# Changing a Minibinder Against a Sphingomonas DUF3617 Protein

The target was a DUF3617 domain-containing protein from Sphingomonas.

Target sequence: MRSLTPFAVLLLLPAMGSAQSLAQERWDVTSTVVDLTVPGAPGFLLRMAKGKSRAEHKCVAPGQSVAALLAPDPKARCRVDKQQIADGRYTQALTCPQKNGAPMQVSRAGTYTAGGFVGRAEMTGQTAKGRMNVVLDQRAARVAGSCKG

Starting minibinder: QQNFNFNPLDFVRDIFKEAFEEFMDYFKYHYLHHDHHHHHHKKDAFEKLLKAKKEFEKFLKDFD

Predicted complex (target, then binder):
Amino acid sequence: MRSLTPFAVLLLLPAMGSAQSLAQERWDVTSTVVDLTVPGAPGFLLRMAKGKSRAEHKCVAPGQSVAALLAPDPKARCRVDKQQIADGRYTQALTCPQKNGAPMQVSRAGTYTAGGFVGRAEMTGQTAKGRMNVVLDQRAARVAGSCKG
Amino acid sequence: QQNFNFNPLDFVRDIFKEAFEEFMDYFKYHYLHHDHHHHHHKKDAFEKLLKAKKEFEKFLKDFD
Repeated sequence: MRSLTPFAVLLLLPAMGSAQSLAQERWDVTSTVVDLTVPGAPGFLLRMAKGKSRAEHKCVAPGQSVAALLAPDPKARCRVDKQQIADGRYTQALTCPQKNGAPMQVSRAGTYTAGGFVGRAEMTGQTAKGRMNVVLDQRAARVAGSCKG
Repeated sequence: QQNFNFNPLDFVRDIFKEAFEEFMDYFKYHYLHHDHHHHHHKKDAFEKLLKAKKEFEKFLKDFD
């Protein structure tokens, strides 16, 4: 007479946020000016700029590829025109719009491992005073420390 | 959440800003402190410094 047995529903628990606090790794991307041509820049400024470096601090989930480290700042609104990442080598071409003027072109190439990348970037843009070209050496490495964003 | 900070124009602007600040510190130390016995030479150096500062500020506006 009574015959109803409900099927047990196996609930799949979603991944919990605590894994996200364990997952991020801190990276430094250091860019060093190797050479530059900037029309209208005073000569002393060009000489002082050569060899200067800036470090950028990034937080990246573990297991993410070098593509995550190479991605441009979303605020720059760059288009990725080409990207190849294979066999320990990478290339990337970007077109980055400007408020006033033609878009900048960025060409990057180098080598990578699980520990980061080493390469060169060339940035070219048209300014009001002529064509600008900036050559950077870039290095990305994992660093110690907490990831604060 | 990943943050990628490679912004070509911001990078160039910040590099020049740092370079100019370093130049200003070097220039102040070298010309204004060590050559204050030549008042005509010192006045000329100060005028060149002010002119360079104005030109640099105009130059930076190309990178906004």

Every structure and outcome here is a computed prediction, and experiments might tell a different story.

## Candidate 1

We begin with F6Q + F11L + F23L + F59Y, a poorer predicted binder than the start, which remained the current lead. Look at the binder's N-terminal loop: Gln6 gave up phenylalanine's packing on target Val106 and Met123. In the first helix, Leu11 touched Met123 instead of target Ser31, Val33, Arg54 and Leu136. Lost hydrophobic contact may have outweighed Tyr59's new hydrogen bond to the target's Pro39 backbone.

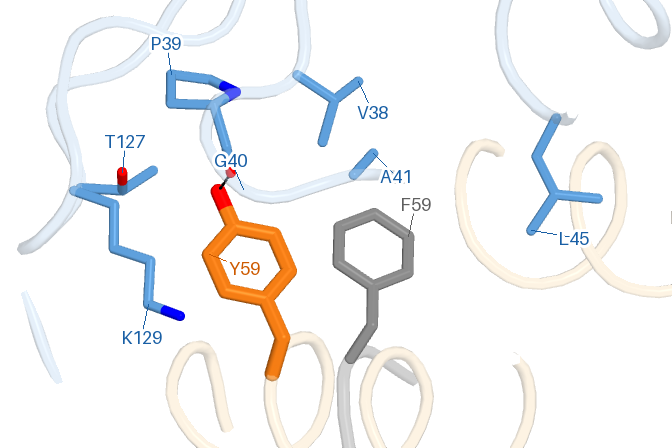
F59Y near target Val38, Pro39 and Lys129, with the old side chain gray, the new one orange and target residues blue. Here and below, any dashes link polar atoms that lie close in one sampled model; the text goes by what most predictions agree on, which may be fewer bonds.

## Candidate 2

N3T + F4P + E18D gave a better predicted binder and became the current lead. Binder Asn3 had only grazed the target, whereas Thr3 packed on target His57 and hydrogen-bonded to its backbone. Pro4, having no amide hydrogen, lost a backbone bond with target Asp73 but may have stiffened the loop. Asp18 kept the salt bridge to target Arg54 and added contact with target Lys52. Any of these could have helped.

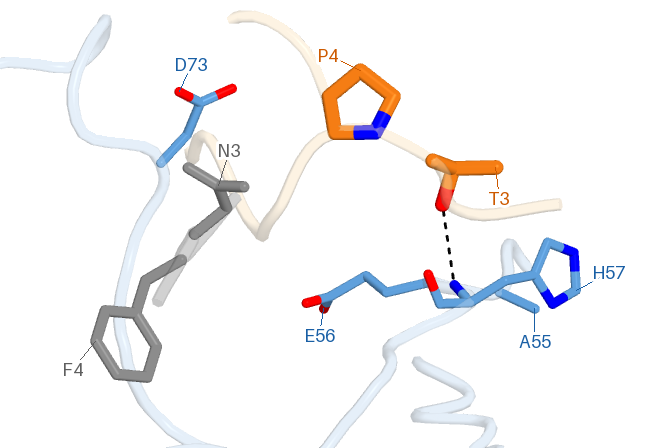
F4P and N3T near target Glu56, His57 and Asp73, with the old binder overlaid on the new pose.

## Candidate 3

Next came F59L + D62L, a better predicted binder that took over as the current lead. Both changes sat in the binder's second helix. Leu59 kept target Ala41 while releasing Val38 and Gly40. Asp62 had lacked a steady partner, but Leu62 packed on target Lys129. Remember that lysine has a long hydrocarbon stem, which plausibly suited a leucine neighbor.

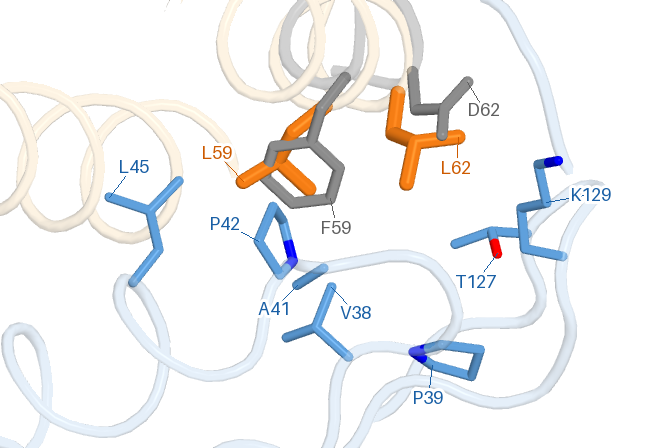
F59L and D62L beside target Val38, Ala41 and Lys129.

## Candidate 4

With F6E + D14S + E22D, predicted binding was about the same, and the current lead stayed. Binder Glu6 lost packing on target Met123 and Leu136 and brought its negative charge near target Glu56. Ser14 still touched target Arg54, and Asp22 still paired with target Lys52. The loop change looked costly, so either it mattered little or something compensated.

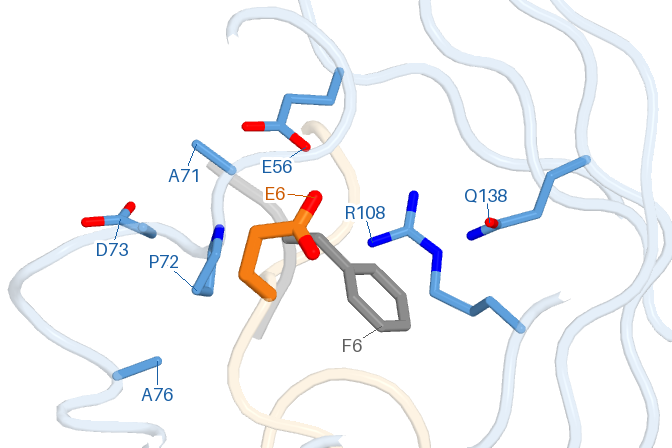
F6E near target Glu56, Asp73 and Arg108.

## Candidate 5

F6H + A52F was neither a better nor a poorer predicted binder, and was set aside. Binder His6 traded phenylalanine's packing and backbone bonds for a hydrogen bond to target Asp73. In the second helix, Phe52 touched target Phe44, just as alanine had. Again, position 6 appeared to manage without a hydrophobic side chain.

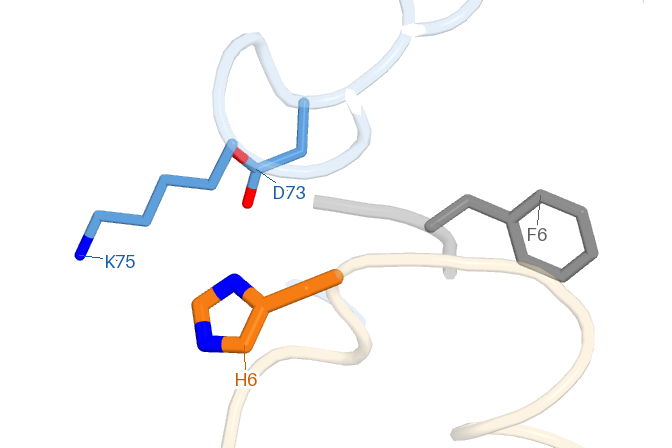
F6H near target Asp73 and Lys75, with the old binder overlaid on the new pose.

## Candidate 6

L9V + V12A produced a far poorer predicted binder and was dropped. Both changes shortened side chains in the binder's first helix. Val9 still touched target Gln98 and Met104, while Ala12 lost valine's faint contacts with target Met132 and Val134. Those differences hardly explain so large a drop, although smaller residues may have left the hydrophobic surface loosely filled.

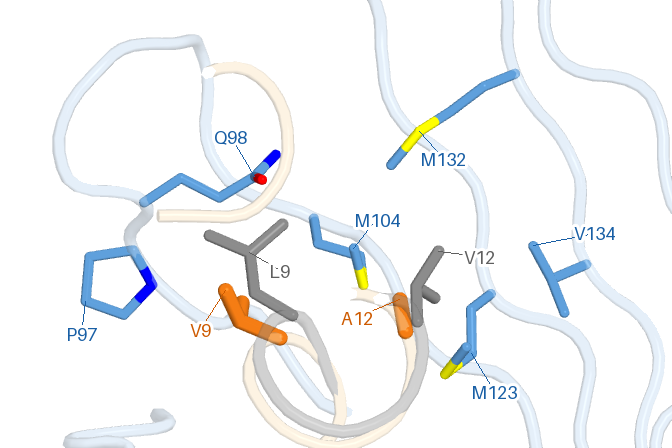
L9V and V12A near target Gln98, Met104, Met123 and Val134.

## Candidate 7

The current lead also stayed after N7I + I15V + F23H, a much poorer predicted binder. Binder Ile7 added contact with target Asp73, but the shorter Val15 no longer reached target Lys52. His23 still met target Phe44 and Met48, now offering a polar ring to nonpolar partners. Weaker packing along the first helix is a reasonable suspect, though no single change can be blamed.

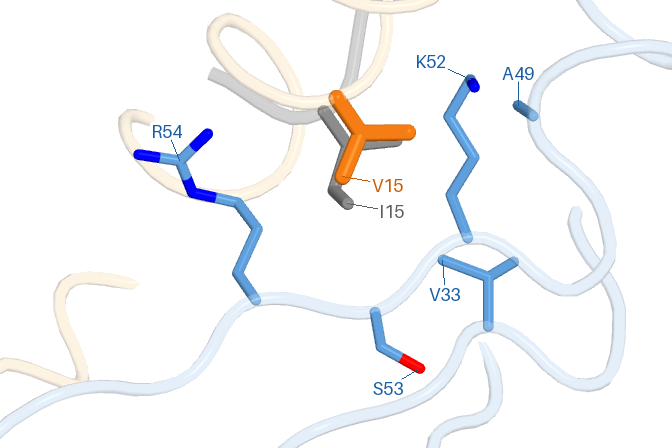
I15V among target Val33, Ala49, Lys52 and Arg54.

## Candidate 8

N5H + N7D made a poorer predicted binder and was not kept. In the binder's loop, His5 gained hydrogen bonds to target Lys58 and the backbone of Ala71. Asp7, however, placed a negative charge close to target Asp73. Repulsion may have outweighed the gains; notice that new hydrogen bonds did not guarantee improvement.

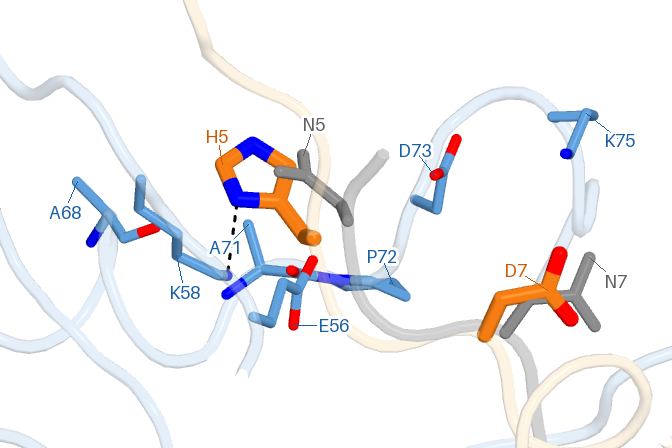
N5H and N7D near target Lys58, Ala71 and Asp73.

## Candidate 9

Q2P + F6E + D14S + A52K was a better predicted binder and became the current lead. Binder Pro2 lost glutamine's bond to the target's Cys59 backbone, and the loop rearranged: Gln1 now hydrogen-bonded to target Arg54, and Thr3 moved from target His57 to Glu56. Ser14 also hydrogen-bonded to Arg54, while binder Lys52 retained contact with target Phe44. All this came despite Glu6 lying near the target's acidic Glu56 and Asp73.

Recall that F6E and D14S brought no gain in candidate 4. That points toward Q2P, A52K or their interplay with the other changes.

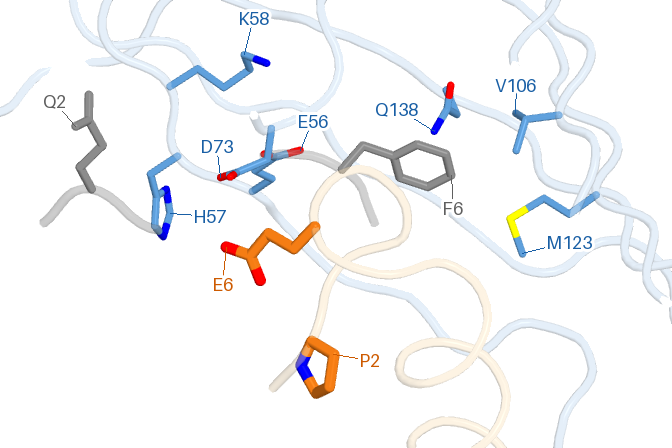
F6E and Q2P near target Glu56, His57, Lys58 and Asp73.

## Candidate 10

Then came F16N + D64Q, a far poorer predicted binder that was discarded. It had no reliable bound structure, so we can only read the old contacts. Binder Phe16 had nestled among target Val38, Ala41, Leu45, Leu46 and Ala49, whereas the terminal Asp64 merely brushed target Asn100. Putting a small polar amide into that hydrophobic pocket was the likelier problem.

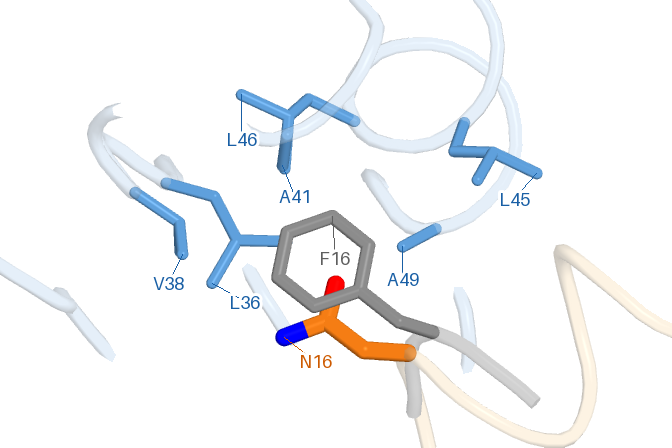
F16N among target Val38, Ala41, Leu45, Leu46 and Ala49.

## Candidate 11

N5H + L9S + F16W + K52F, a much poorer predicted binder, left the current lead in place. Binder His5 gained hydrogen bonds to target Glu56 and Arg108, but Ser9 largely withdrew from target Gln98 and Met104. The bulkier Trp16 reached target Leu36 while losing Val38 and Ala49, and binder Phe52 touched target Pro42 and Leu45 instead of Phe44. Disturbed hydrophobic packing probably dominated.

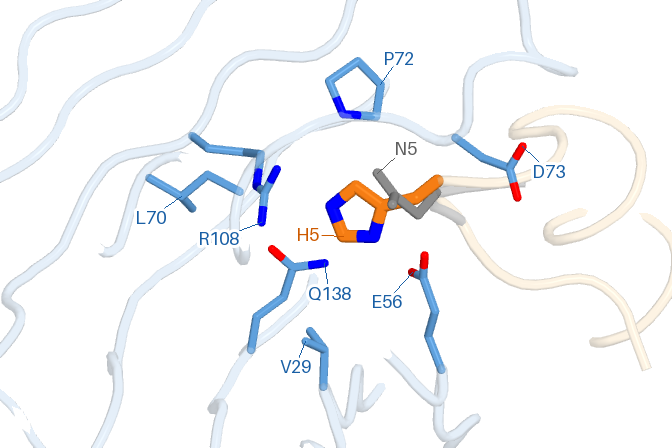
N5H near target Glu56, Pro72, Asp73 and Arg108.

## Candidate 12

E22D + D25K + L49F came out as a comparable predicted binder and was not adopted. The shorter binder Asp22 lost target Met48 but preserved the salt bridge to target Lys52, suggesting that charge mattered more than length. Binder positions 25 and 49 had no lasting target contact before or after.

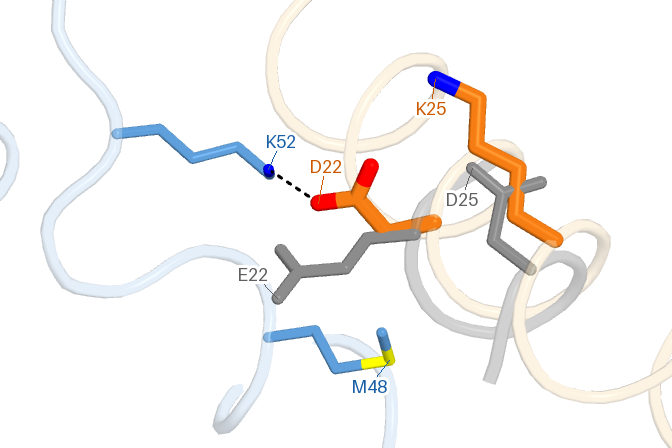
E22D and D25K, with target Met48 and Lys52.

## Candidate 13

For E55S + L59I + L62I + F63L, predicted binding was essentially unchanged, as was the current lead. Along the binder's second helix, Ser55 kept target Pro42, Ile59 added target Gly40, and Ile62 stayed on target Lys129. Leu63 exchanged target Met132 for Val38. This end of the helix seemed to accept several hydrophobic shapes.

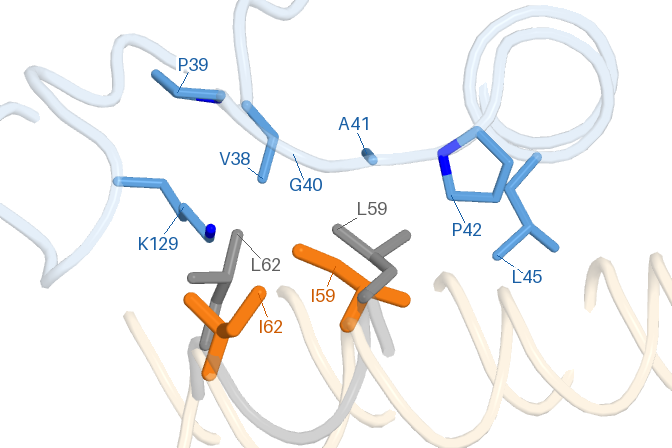
L59I and L62I near target Gly40, Ala41, Pro42 and Lys129.

## Candidate 14

F23A + Y31I yielded a far poorer predicted binder and went no further. Binder Ala23 still touched target Phe44 and even met Met48, but a methyl group covers much less surface than a ring. Binder position 31 had no steady target partner either way. Lost bulk at 23 is a plausible cause, though an effect of position 31 on the binder's own fold remains possible.

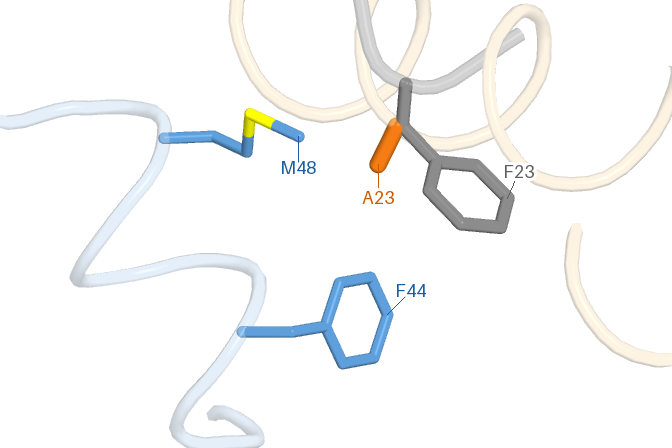
F23A beside target Phe44 and Met48.

## Candidate 15

A poorer predicted binder resulted from F20L + F23M + L59I + L62I, so the current lead held. Binder Leu20 and Met23 still packed on target Phe44. Ile59 lost target Ala41, and Ile62 moved from target Lys129 to Gly40 and Ala41. Since both isoleucines were tolerated in candidate 13, suspicion falls on the missing rings at 20 and 23, which may have fitted Phe44 more closely.

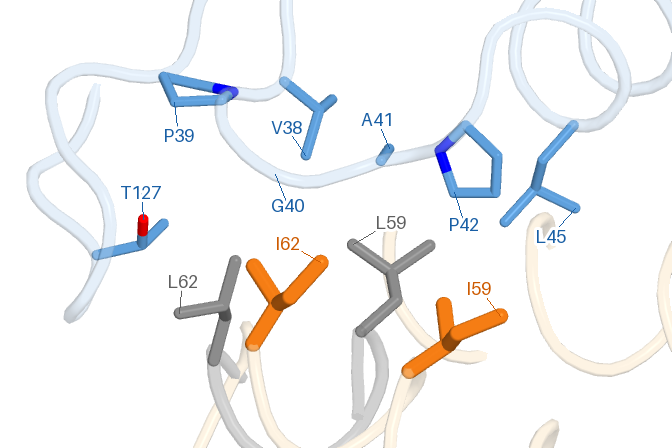
L62I and L59I near target Gly40, Ala41 and Pro42.

## Candidate 16

S14W + D18E + K52L was a much poorer predicted binder and was not carried forward. Binder Trp14 leaned on target Arg54 without serine's hydrogen bonds, Glu18 lost the salt bridge to that arginine, and binder Leu52 left target Phe44. Glu18 had formed the bridge in the starting design, so crowding by tryptophan may have been the trouble.

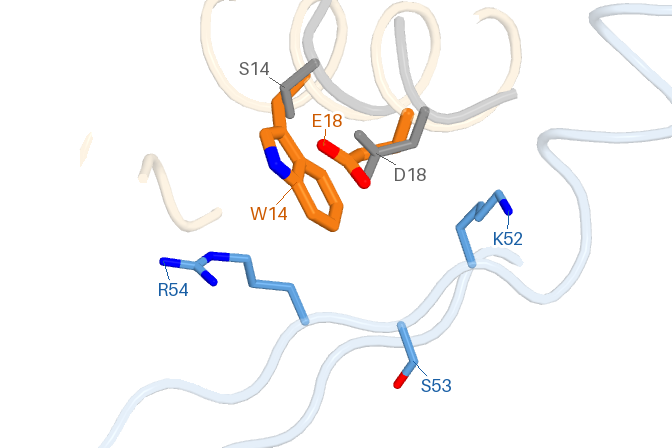
S14W and D18E beside target Lys52 and Arg54.

## Candidate 17

F11Q + F63W + D64T gave a far poorer predicted binder, and the current lead remained. No dependable complex emerged. Binder Phe11 had packed on target Val33, Arg54, Met123 and Leu136, a largely nonpolar site that probably suited glutamine badly. Enlarging binder Phe63, which had rested on target Met132, could also have contributed.

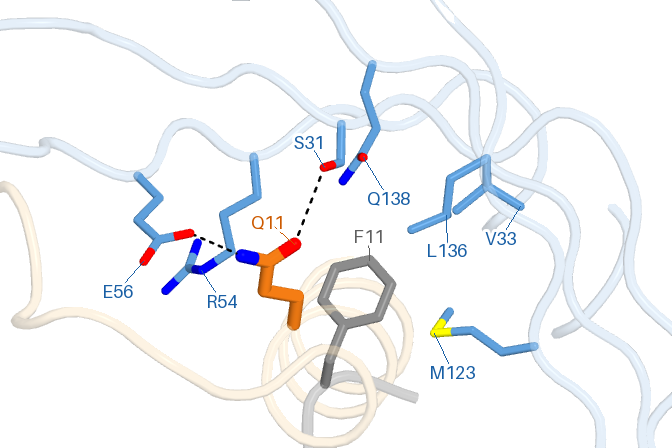
F11Q near target Val33, Arg54, Met123 and Leu136.

## Candidate 18

T3V + F11Y + F16W proved a much poorer predicted binder and was dropped. Its placement on the target was too uncertain to interpret. Binder Thr3, previously against target Glu56, lost its hydroxyl. Tyr11 added a hydroxyl, and Trp16 added bulk, at positions where phenylalanine had packed among hydrophobic target residues. Staying aromatic was apparently not enough, though the changes were not separated.

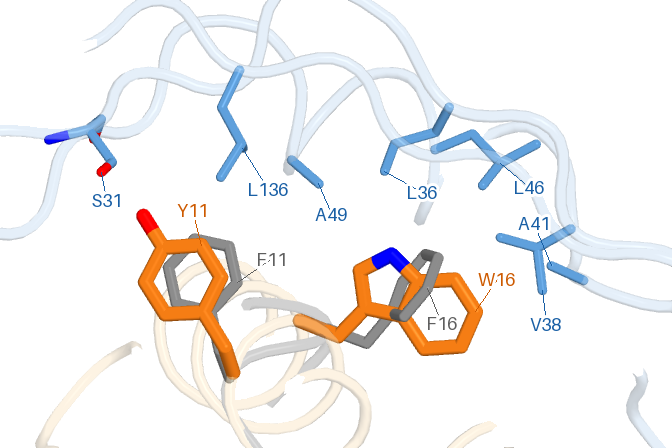
F16W and F11Y near target Val38, Leu46, Ala49 and Leu136.

## What the target wants from a binder

The best design was candidate 9, which also carried the changes from candidates 2 and 3. It was a far better predicted binder than the start, with a confidently modelled interface.

Final sequence: QPTPNENPLDFVRSIFKDAFEEFMDYFKYHYLHHDHHHHHHKKDAFEKLLKKKKEFEKLLKLFD

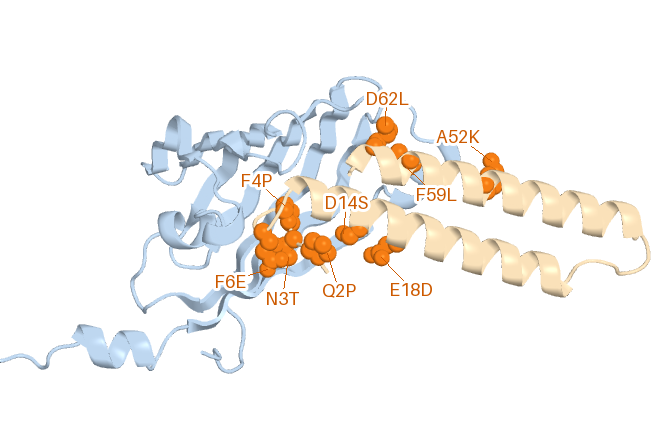
The final complex, with the target pale blue, the binder pale orange and side chains that differ from the start as orange spheres.

So what should we take away? Changes always came in groups, which makes each preference an inference. Above all, the predictions favor an intact hydrophobic face on the binder's first helix: Phe11 against target Val33, Met123 and Leu136, Phe16 in the pocket around target Val38 and Leu46, and Phe20 and Phe23 against target Phe44. Binder Leu9, Val12 and Ile15 appear to need their full size.

Beside that face, the predictions favor polar partners for the target's basic residues: binder Ser14 and Asp18 for Arg54, and an acid at binder position 22 for target Lys52. In the second helix, hydrophobic residues at 59, 62 and 63 suited the target's loops and Met132, with latitude in shape. The binder's N-terminal loop accommodated prolines at 2 and 4 and polar residues at 6.

The predictions argue against shrinking the first helix's hydrophobic residues or making them polar, replacing Phe11 or Phe16 even with other aromatics, crowding target Arg54, and placing an acid at binder position 7 beside target Asp73.